User: How does this nanobody sit on its target, a DUF2922 domain-containing protein from Gemella?

Target: MEKKLNIYFTTDNKKTYHITLSFPKDDLSKSTVEAVAKKIVDTKVLNNDKHTLTGFKKATYTTREVSELQ

Starting nanobody: EVQLVESGGGLVQPGGSLRLSCAASGFTFNKYFAIHWVRRAPGKGEELVARISIKYGTTYYADSVKGRFTISADISKNTAYLQMNSLRVEDTAVYYCARGLDLGEEDYLHLGIDHWGQGTLVTVSS

This is the structural model for those sequences.
């Protein structure tokens, strides 16, 4: 079973931007992920010519499972 | 924009060695990034093989490769490497170079992977 962490940000053009992270640490709390997101915003590491990140919006886990028919 | 291009894969006999390279463009290796090697064996999911923090130089290795594989980075060449020694048939996989965020010393500040290369095939077979 593959698990990914999605972190959603607000941007300077009032749109939503997200990143999807493979191999996330297990059992991350919302408050922990929000603190990470604030650091991403403050360091500007993900800003580019398309957007400036302004804040944390939400975080989700996504899991994927593929079963072969027998 | 952000690109990671792997090279150095190929066919090798058990016990042999290979060195993989990962050339990065669209960003510079700096204190905010970690570089990963991830592999996908036929019919299996992804396995994080190795990681190096650019700022701290600290490394992580999967138990399956400890003592055999070494990750390194050359900041001046914007390139990371995976030295693979004592190769086994079970090391056969497509190997991907990948970038992740490294925002501090705490484990939860070592975020997963946000950009991947296209991969290079390593086949270990007699």
């Amino acid at each position: 079973m593959e698990k990914k962490l999605n972190i959603y940000f607000t941007t300077d053009n009032k749109k939503t931007y997200h990143i999807t992270l493979s191999f996330p640490k297990d059992d991350l709390s919302k408050s922990t992920v929000e603190a990470v997101a604030k650091k991403i915003v403050d360091t500007k590491v993900l800003n580019n010519d398309k957007h400036t990140l302004t804040g944390f919006k939400k975080a989700t886990y996504t899991t994927r499972e593929v079963s072969e028919l027998q | 924009e952000v690109q990671l291009v792997e090279s150095g894969g190929g066919l090798v006999q058990p016990g042999g060695s290979l060195r993989l390279s990962c050339a990065a463009s669209g960003f510079t290796f700096n204190k905010y990034f970690a570089i990963h090697w991830v592999r996908r064996a036929p019919g299996k999911g992804e396995e994080l093989v190795a990681r190096i923090s650019i700022k701290y130089g600290t490394t992580y290795y999967a138990d399956s490769v400890k003592g055999r594989f070494t990750i390194s980075a050359d900041i001046s060449k914007n390139t990371a490497y995976l030295q693979m020694n004592s190769l086994r048939v079970e090391d056969t996989a497509v190997y991907y170079c990948a970038r992740g965020l490294d925002l501090g010393e705490e484990d939860y500040l070592h975020l997963g992977i946000d950009h991947w290369g296209q991969g290079t095939l390593v086949t270990v077979s007699s």

Reply: Mostly through CDR3. Numbering each chain sequentially, binder Leu101 rests on target Ile40, Val45 and Leu46, Leu103 on target Lys39 and Ile40, and Leu111 on target Leu21 and Val36. Binder Ile113 forms a backbone hydrogen bond with target Ser22 and, with several framework residues, covers target Phe23. In CDR1, Tyr32 and Phe33 meet target Val45. All structures and binding effects here come from computation, not measurement.

User: With valine in place of Phe33, lysine in place of Gly112 and phenylalanine in place of Asp114, does the binder become less sticky?

Reply: Yes, it is predicted to be less sticky, so the start remains the incumbent, our best design so far. The mutations remove a ring from target Val45 and add bulk near target Leu21. No reliable pose emerges to show which matters.

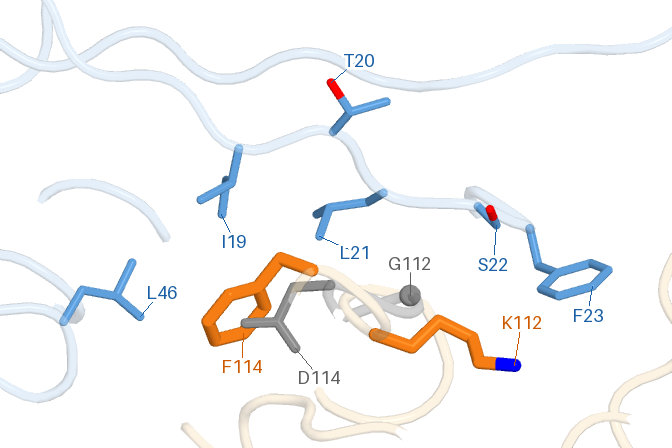
Phenylalanine in place of Asp114 and lysine in place of Gly112 near target Leu21 and Ser22, with old side chains gray, new ones orange and target residues blue. Each close-up shows one of several predicted models, with close polar atoms joined by dashes; the discussion ignores those that don't recur across predictions.

User: Should isoleucine in place of Leu101, valine in place of Leu109 and arginine in place of Gly112 be avoided?

Reply: As a set, yes: predicted binding drops. Binder Gly112 lies close to target Leu21, Ser22 and Phe23, where a long, charged arginine may fit poorly, but the variant's placement is too uncertain to confirm that.

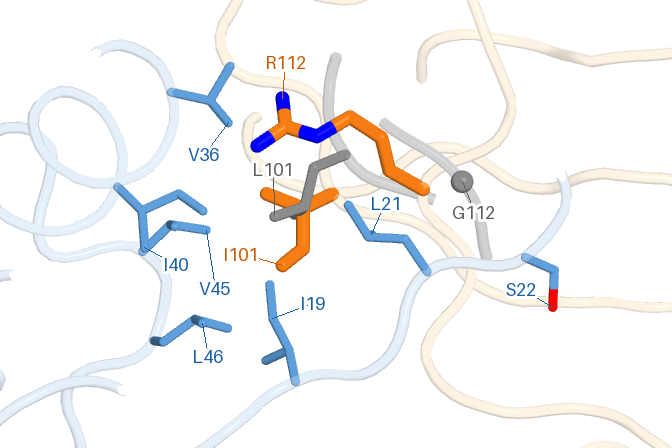
Isoleucine in place of Leu101 and arginine in place of Gly112, near target Leu21, Ile40 and Leu46.

User: Is the binder tighter or looser with serine in place of Tyr32, glutamine in place of Asp107, and methionine in place of both Tyr108 and Ile113?

Reply: Neither; predicted affinity roughly matches the incumbent, which stays. Ser32 gives up most of tyrosine's contact with target Thr43 and Val45, while Met113 keeps the backbone bond and the contact with target Phe23. Binder Glu105 gains a salt bridge to target Lys39, but some framework packing goes, so gains and losses may cancel.

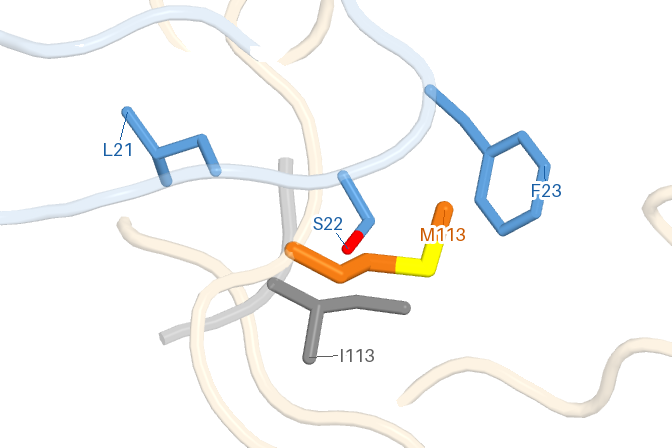
Methionine in place of Ile113, beside target Leu21, Ser22 and Phe23.

User: Is it true that isoleucine in place of Leu101 and asparagine in place of Gly112 would leave binding unaffected?

Reply: Yes, predicted binding is essentially unaffected, and neither is kept. Ile101 holds target Leu46 but lets go of Ile40 and Val45, while Asn112 only grazes the target. A new backbone bond from binder Leu109 to target Lys25 may help compensate.

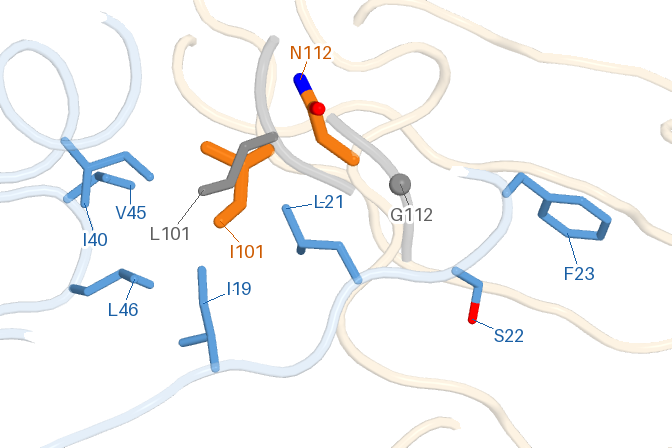
Isoleucine in place of Leu101 and asparagine in place of Gly112, near target Ser22, Ile40 and Leu46.

User: Briefly: threonine in place of Phe33, tyrosine in place of Arg99, isoleucine in place of Leu101, and binding?

Reply: They impair predicted binding, and no dependable pose results. Binder Phe33 and Leu101 both touch target Val45, so changing them together may weaken that hydrophobic patch, though Tyr99 could also be responsible.

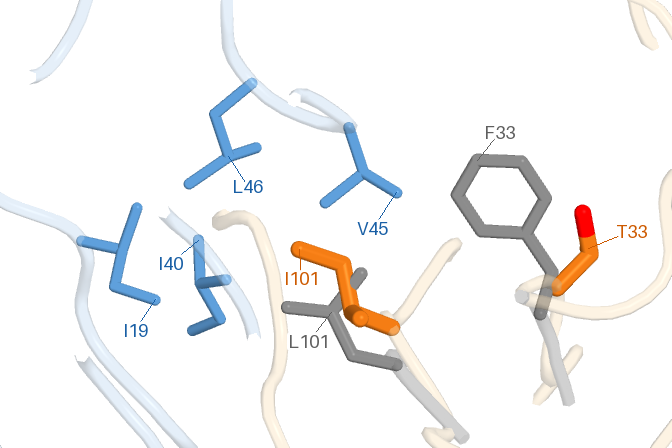
Isoleucine in place of Leu101 and threonine in place of Phe33, near target Val45 and Leu46.

User: With phenylalanine in place of Leu101 and tyrosine in place of Ile113, does the binder become less sticky?

Reply: No, it is predicted to be far stickier, and becomes the incumbent. Phe101 retains target Ile40, Val45 and Leu46 and also reaches Ile19 and Leu21 on the target's strand, suggesting that the ring fills a hydrophobic hollow that leucine only partly occupies. Tyr113 makes the same contacts as isoleucine. Binder Leu111 gains target Leu5 and Leu28, and binder Glu46 no longer sits near the like-charged target Glu2. The contacts point toward Phe101, but this trial cannot separate the two mutations.

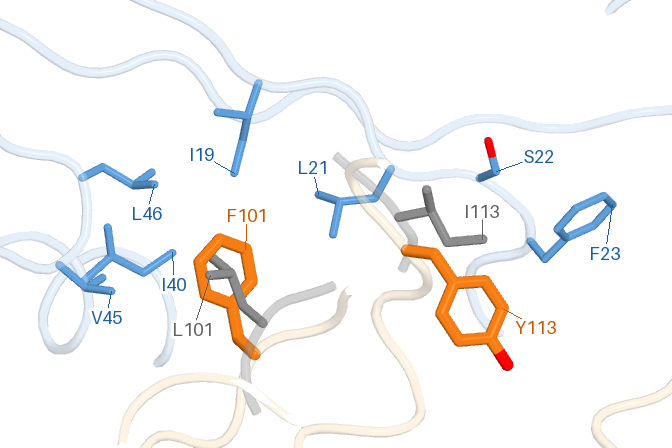
Phenylalanine in place of Leu101 and tyrosine in place of Ile113, with target Ile19, Leu21, Phe23 and Ile40.

User: Should isoleucine in place of Leu103, tryptophan in place of Gly112 and lysine in place of Tyr113 be avoided?

Reply: Together, yes: computed binding drops sharply. With no trustworthy pose, explanations are guesses. Tryptophan may crowd the space beside target Ser22, and lysine brings a charge to where a ring lay against target Phe23.

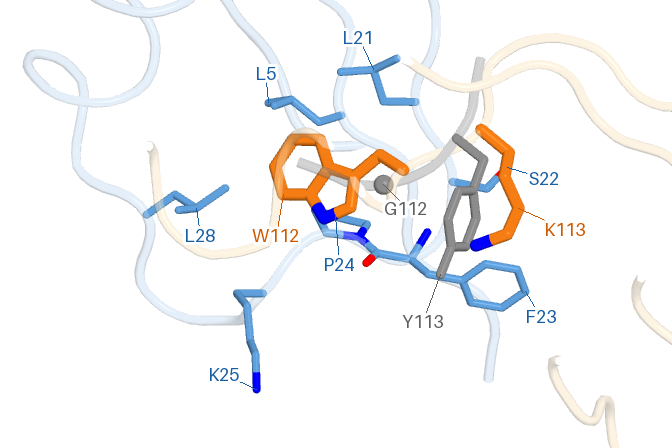
Tryptophan in place of Gly112 and lysine in place of Tyr113, near target Ser22, Phe23 and Pro24.

User: Relative to the incumbent, is a variant with isoleucine in place of Arg99, glycine in place of Phe101 and phenylalanine in place of Tyr113 tighter or looser?

Reply: Far looser, by prediction, and it cannot be placed with confidence. Glycine removes the whole ring spanning target Ile19 and Ile40, a plausible cause, although the other mutations may contribute.

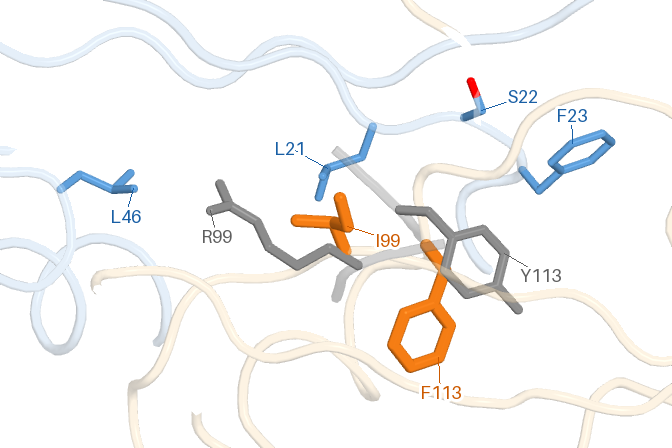
Phenylalanine in place of Tyr113 and isoleucine in place of Arg99, near target Phe23 and Leu46.

User: Would lysine in place of Tyr108, phenylalanine in place of Leu111, aspartate in place of Gly112 and alanine in place of Tyr113 leave binding unaffected?

Reply: No, binding is expected to fall steeply. Ala113 keeps the backbone bond but no longer covers target Phe23. Phe111 loses leucine's hold on target Leu5, Leu28 and Val36, and position 108 shifts from target Val36 to Thr32. The backbone bond seems insufficient without the hydrophobic packing around it.

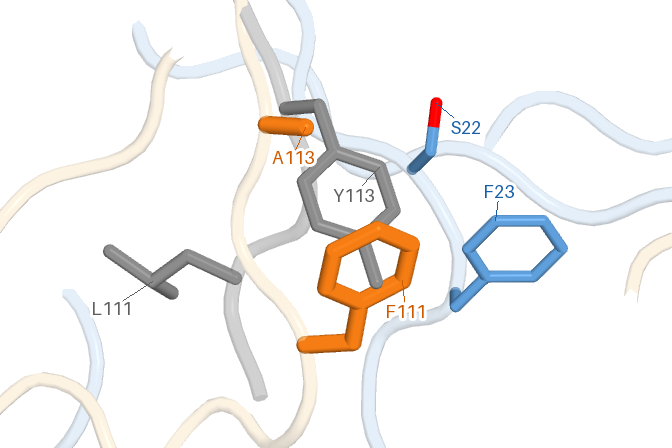
Phenylalanine in place of Leu111 and alanine in place of Tyr113 near target Ser22 and Phe23, with the old binder laid onto the new pose.

User: Briefly: isoleucine in place of Phe33, valine in place of Tyr113, glycine in place of Asp114, and binding?

Reply: They greatly impair modelled binding. Val113 loses both the backbone bond to target Ser22 and the contact with target Phe23. Ile33 and Gly114 merely brush target Val45 and Leu21 respectively, so smaller side chains appear to loosen several parts of the interface at once.

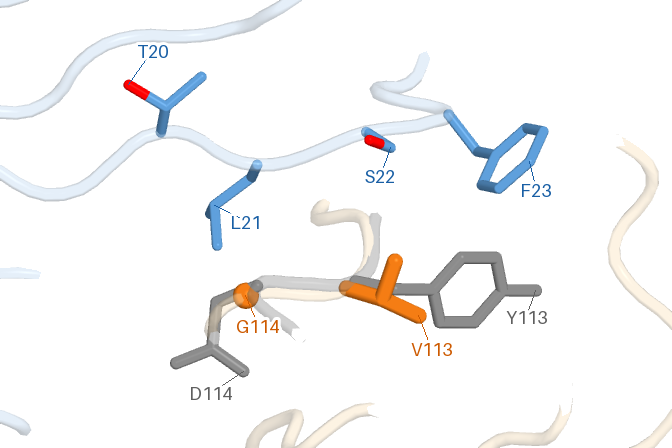
Valine in place of Tyr113 and glycine in place of Asp114, along target Thr20 to Phe23.

User: With lysine in place of Tyr108 and histidine in place of Tyr113, does the binder become less sticky?

Reply: Yes, less sticky in the prediction. Lys108 leaves target Val36 and finds no lasting partner, while His113 preserves tyrosine's contacts. The more polar histidine may suit target Phe23 less well, or the added charge may be unfavorable; the contacts don't decide it.

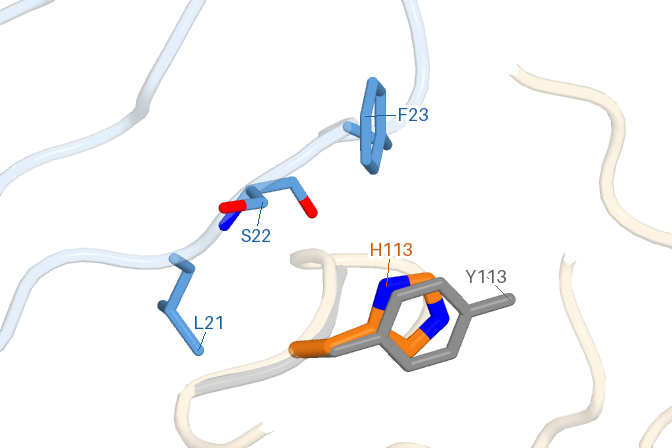
Histidine in place of Tyr113, beside target Ser22 and Phe23.

User: Should phenylalanine in place of Tyr32, tyrosine in place of Arg99, and leucine in place of both Phe33 and Phe101 be avoided?

Reply: In combination, yes: predicted binding is much weaker, with no convincing pose. The binder's aromatic residues around target Val45 all change, and leucine at 101 presumably gives up the reach to the target's strand.

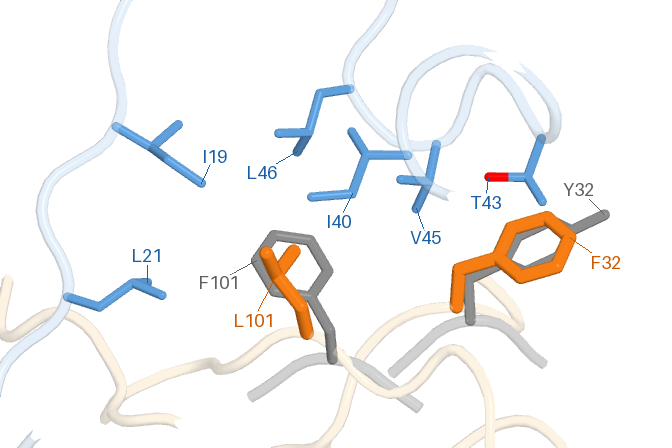
Leucine in place of Phe101 and phenylalanine in place of Tyr32, near target Ile19, Thr43 and Val45.

User: Is the binder tighter or looser with serine in place of Asn30, valine in place of Ile54, leucine in place of Phe101 and isoleucine in place of Tyr113?

Reply: Much looser, as modelled. Binder positions 30 and 54 make no stable target contact, and the other mutations restore the starting residues. Ile113 keeps tyrosine's contacts, whereas Leu101 holds only target Leu46, again suggesting that the ring at 101 matters.

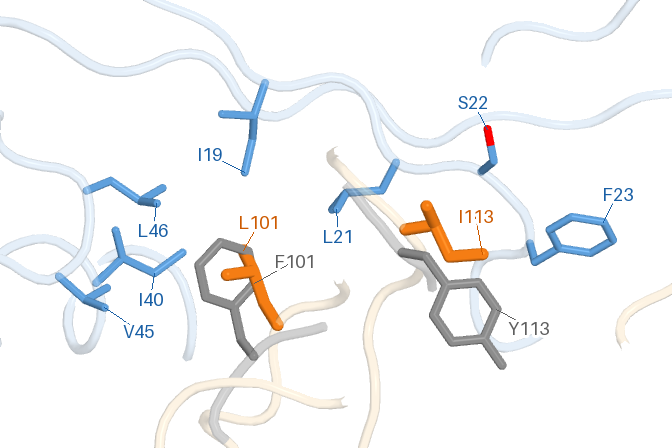
Leucine in place of Phe101 and isoleucine in place of Tyr113, with target Leu21, Phe23 and Leu46.

User: Would asparagine in place of Tyr32, tyrosine in place of Leu103, glycine in place of Tyr108 and methionine in place of Tyr113 leave binding unaffected?

Reply: No, predicted binding rises, and this becomes the incumbent. Tyr103 lies along the target's helix, keeping Lys39 and Ile40, adding Val36 and Thr43, and hydrogen-bonding to that threonine. A broad ring with a polar tip seems suited to this partly polar surface, and may outweigh the packing lost at binder positions 32 and 108. Met113 preserves the contacts with target Ser22 and Phe23. No single mutation can be credited.

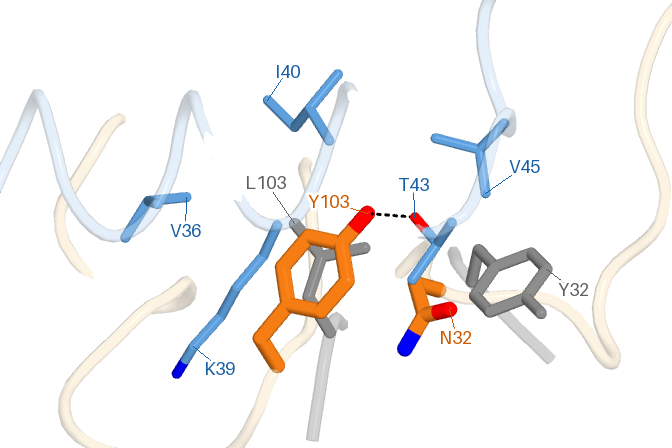
Tyrosine in place of Leu103 and asparagine in place of Tyr32, with target Val36, Lys39, Ile40 and Thr43.

User: Briefly: asparagine in place of Lys31, tyrosine in place of Asn32, valine in place of Ile54, and binding?

Reply: They improve predicted binding, and all are carried forward. The restored Tyr32 settles against target Thr43 and Val45, which asparagine only skimmed. Asn31 scarcely reaches the target and Val54 stays clear, making tyrosine the likeliest contributor, though it is not tested alone. Binder Glu105 also gains a salt bridge to target Lys39, and binder Asp107 meets target Thr32.

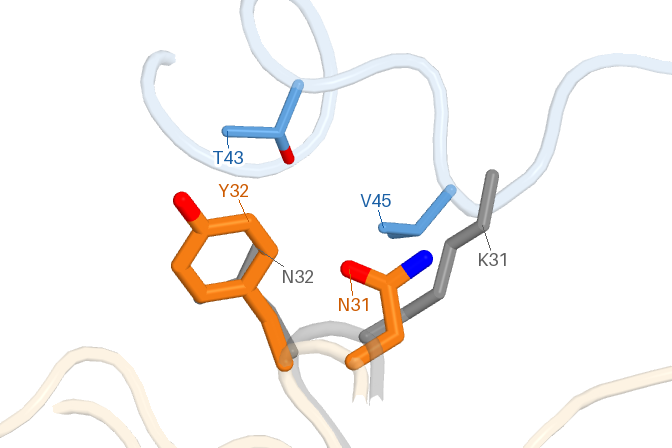
Tyrosine in place of Asn32 and asparagine in place of Lys31, beside target Thr43 and Val45.

User: With phenylalanine in place of Leu111 and isoleucine in place of Met113, does the binder become less sticky?

Reply: Yes, it is predicted to be far less sticky. Yet Phe111 adds target Leu28, Thr32 and Val33 to leucine's contacts, and Ile113 keeps methionine's. Binder Tyr103 loses target Val36 and binder Asp107 loses target Thr32, so the ring may displace its neighbors, but the contacts don't fully explain so large a drop.

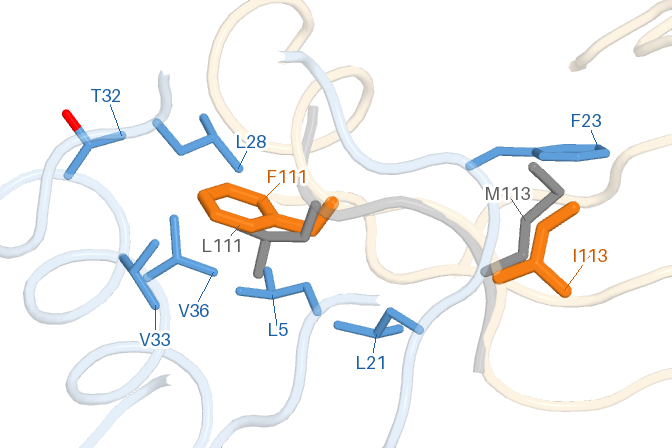
Phenylalanine in place of Leu111 and isoleucine in place of Met113, with target Leu5, Phe23, Leu28 and Val36.

User: Which design is best overall?

Reply: The incumbent, with Asn31, Val54, Phe101, Tyr103, Gly108 and Met113 as its changes from the start. It is predicted to bind far better than the starting design, through a confidently modelled interface.

Final nanobody: EVQLVESGGGLVQPGGSLRLSCAASGFTFNNYFAIHWVRRAPGKGEELVARISVKYGTTYYADSVKGRFTISADISKNTAYLQMNSLRVEDTAVYYCARGFDYGEEDGLHLGMDHWGQGTLVTVSS

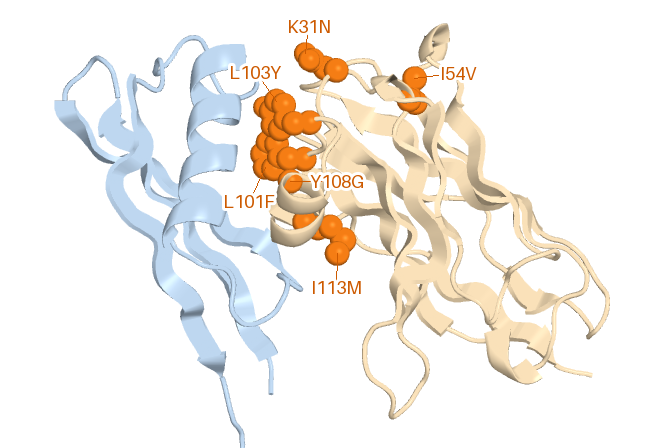
The whole final complex, with the target pale blue, the binder pale orange and side chains that differ from the start as orange spheres.

User: What does this target want from a binder?

Reply: The predictions favor a CDR3 that covers the hydrophobic surface between the target's strand and helix: phenylalanine at 101 reaching target Ile19, Leu21 and Ile40, tyrosine at 103 bonding to target Thr43, and leucine at 111 against target Leu5 and Val36. At 113 they favor a backbone bond to target Ser22 and a sizeable side chain, such as methionine or tyrosine, over target Phe23. Binder Tyr32 and Phe33 complete the interface at target Val45.

They disfavor combinations that shrink 101 or 33, put phenylalanine at 111, place bulky or charged residues at 112, or make 113 small or basic. Since every trial combines mutations, each of these preferences is an inference.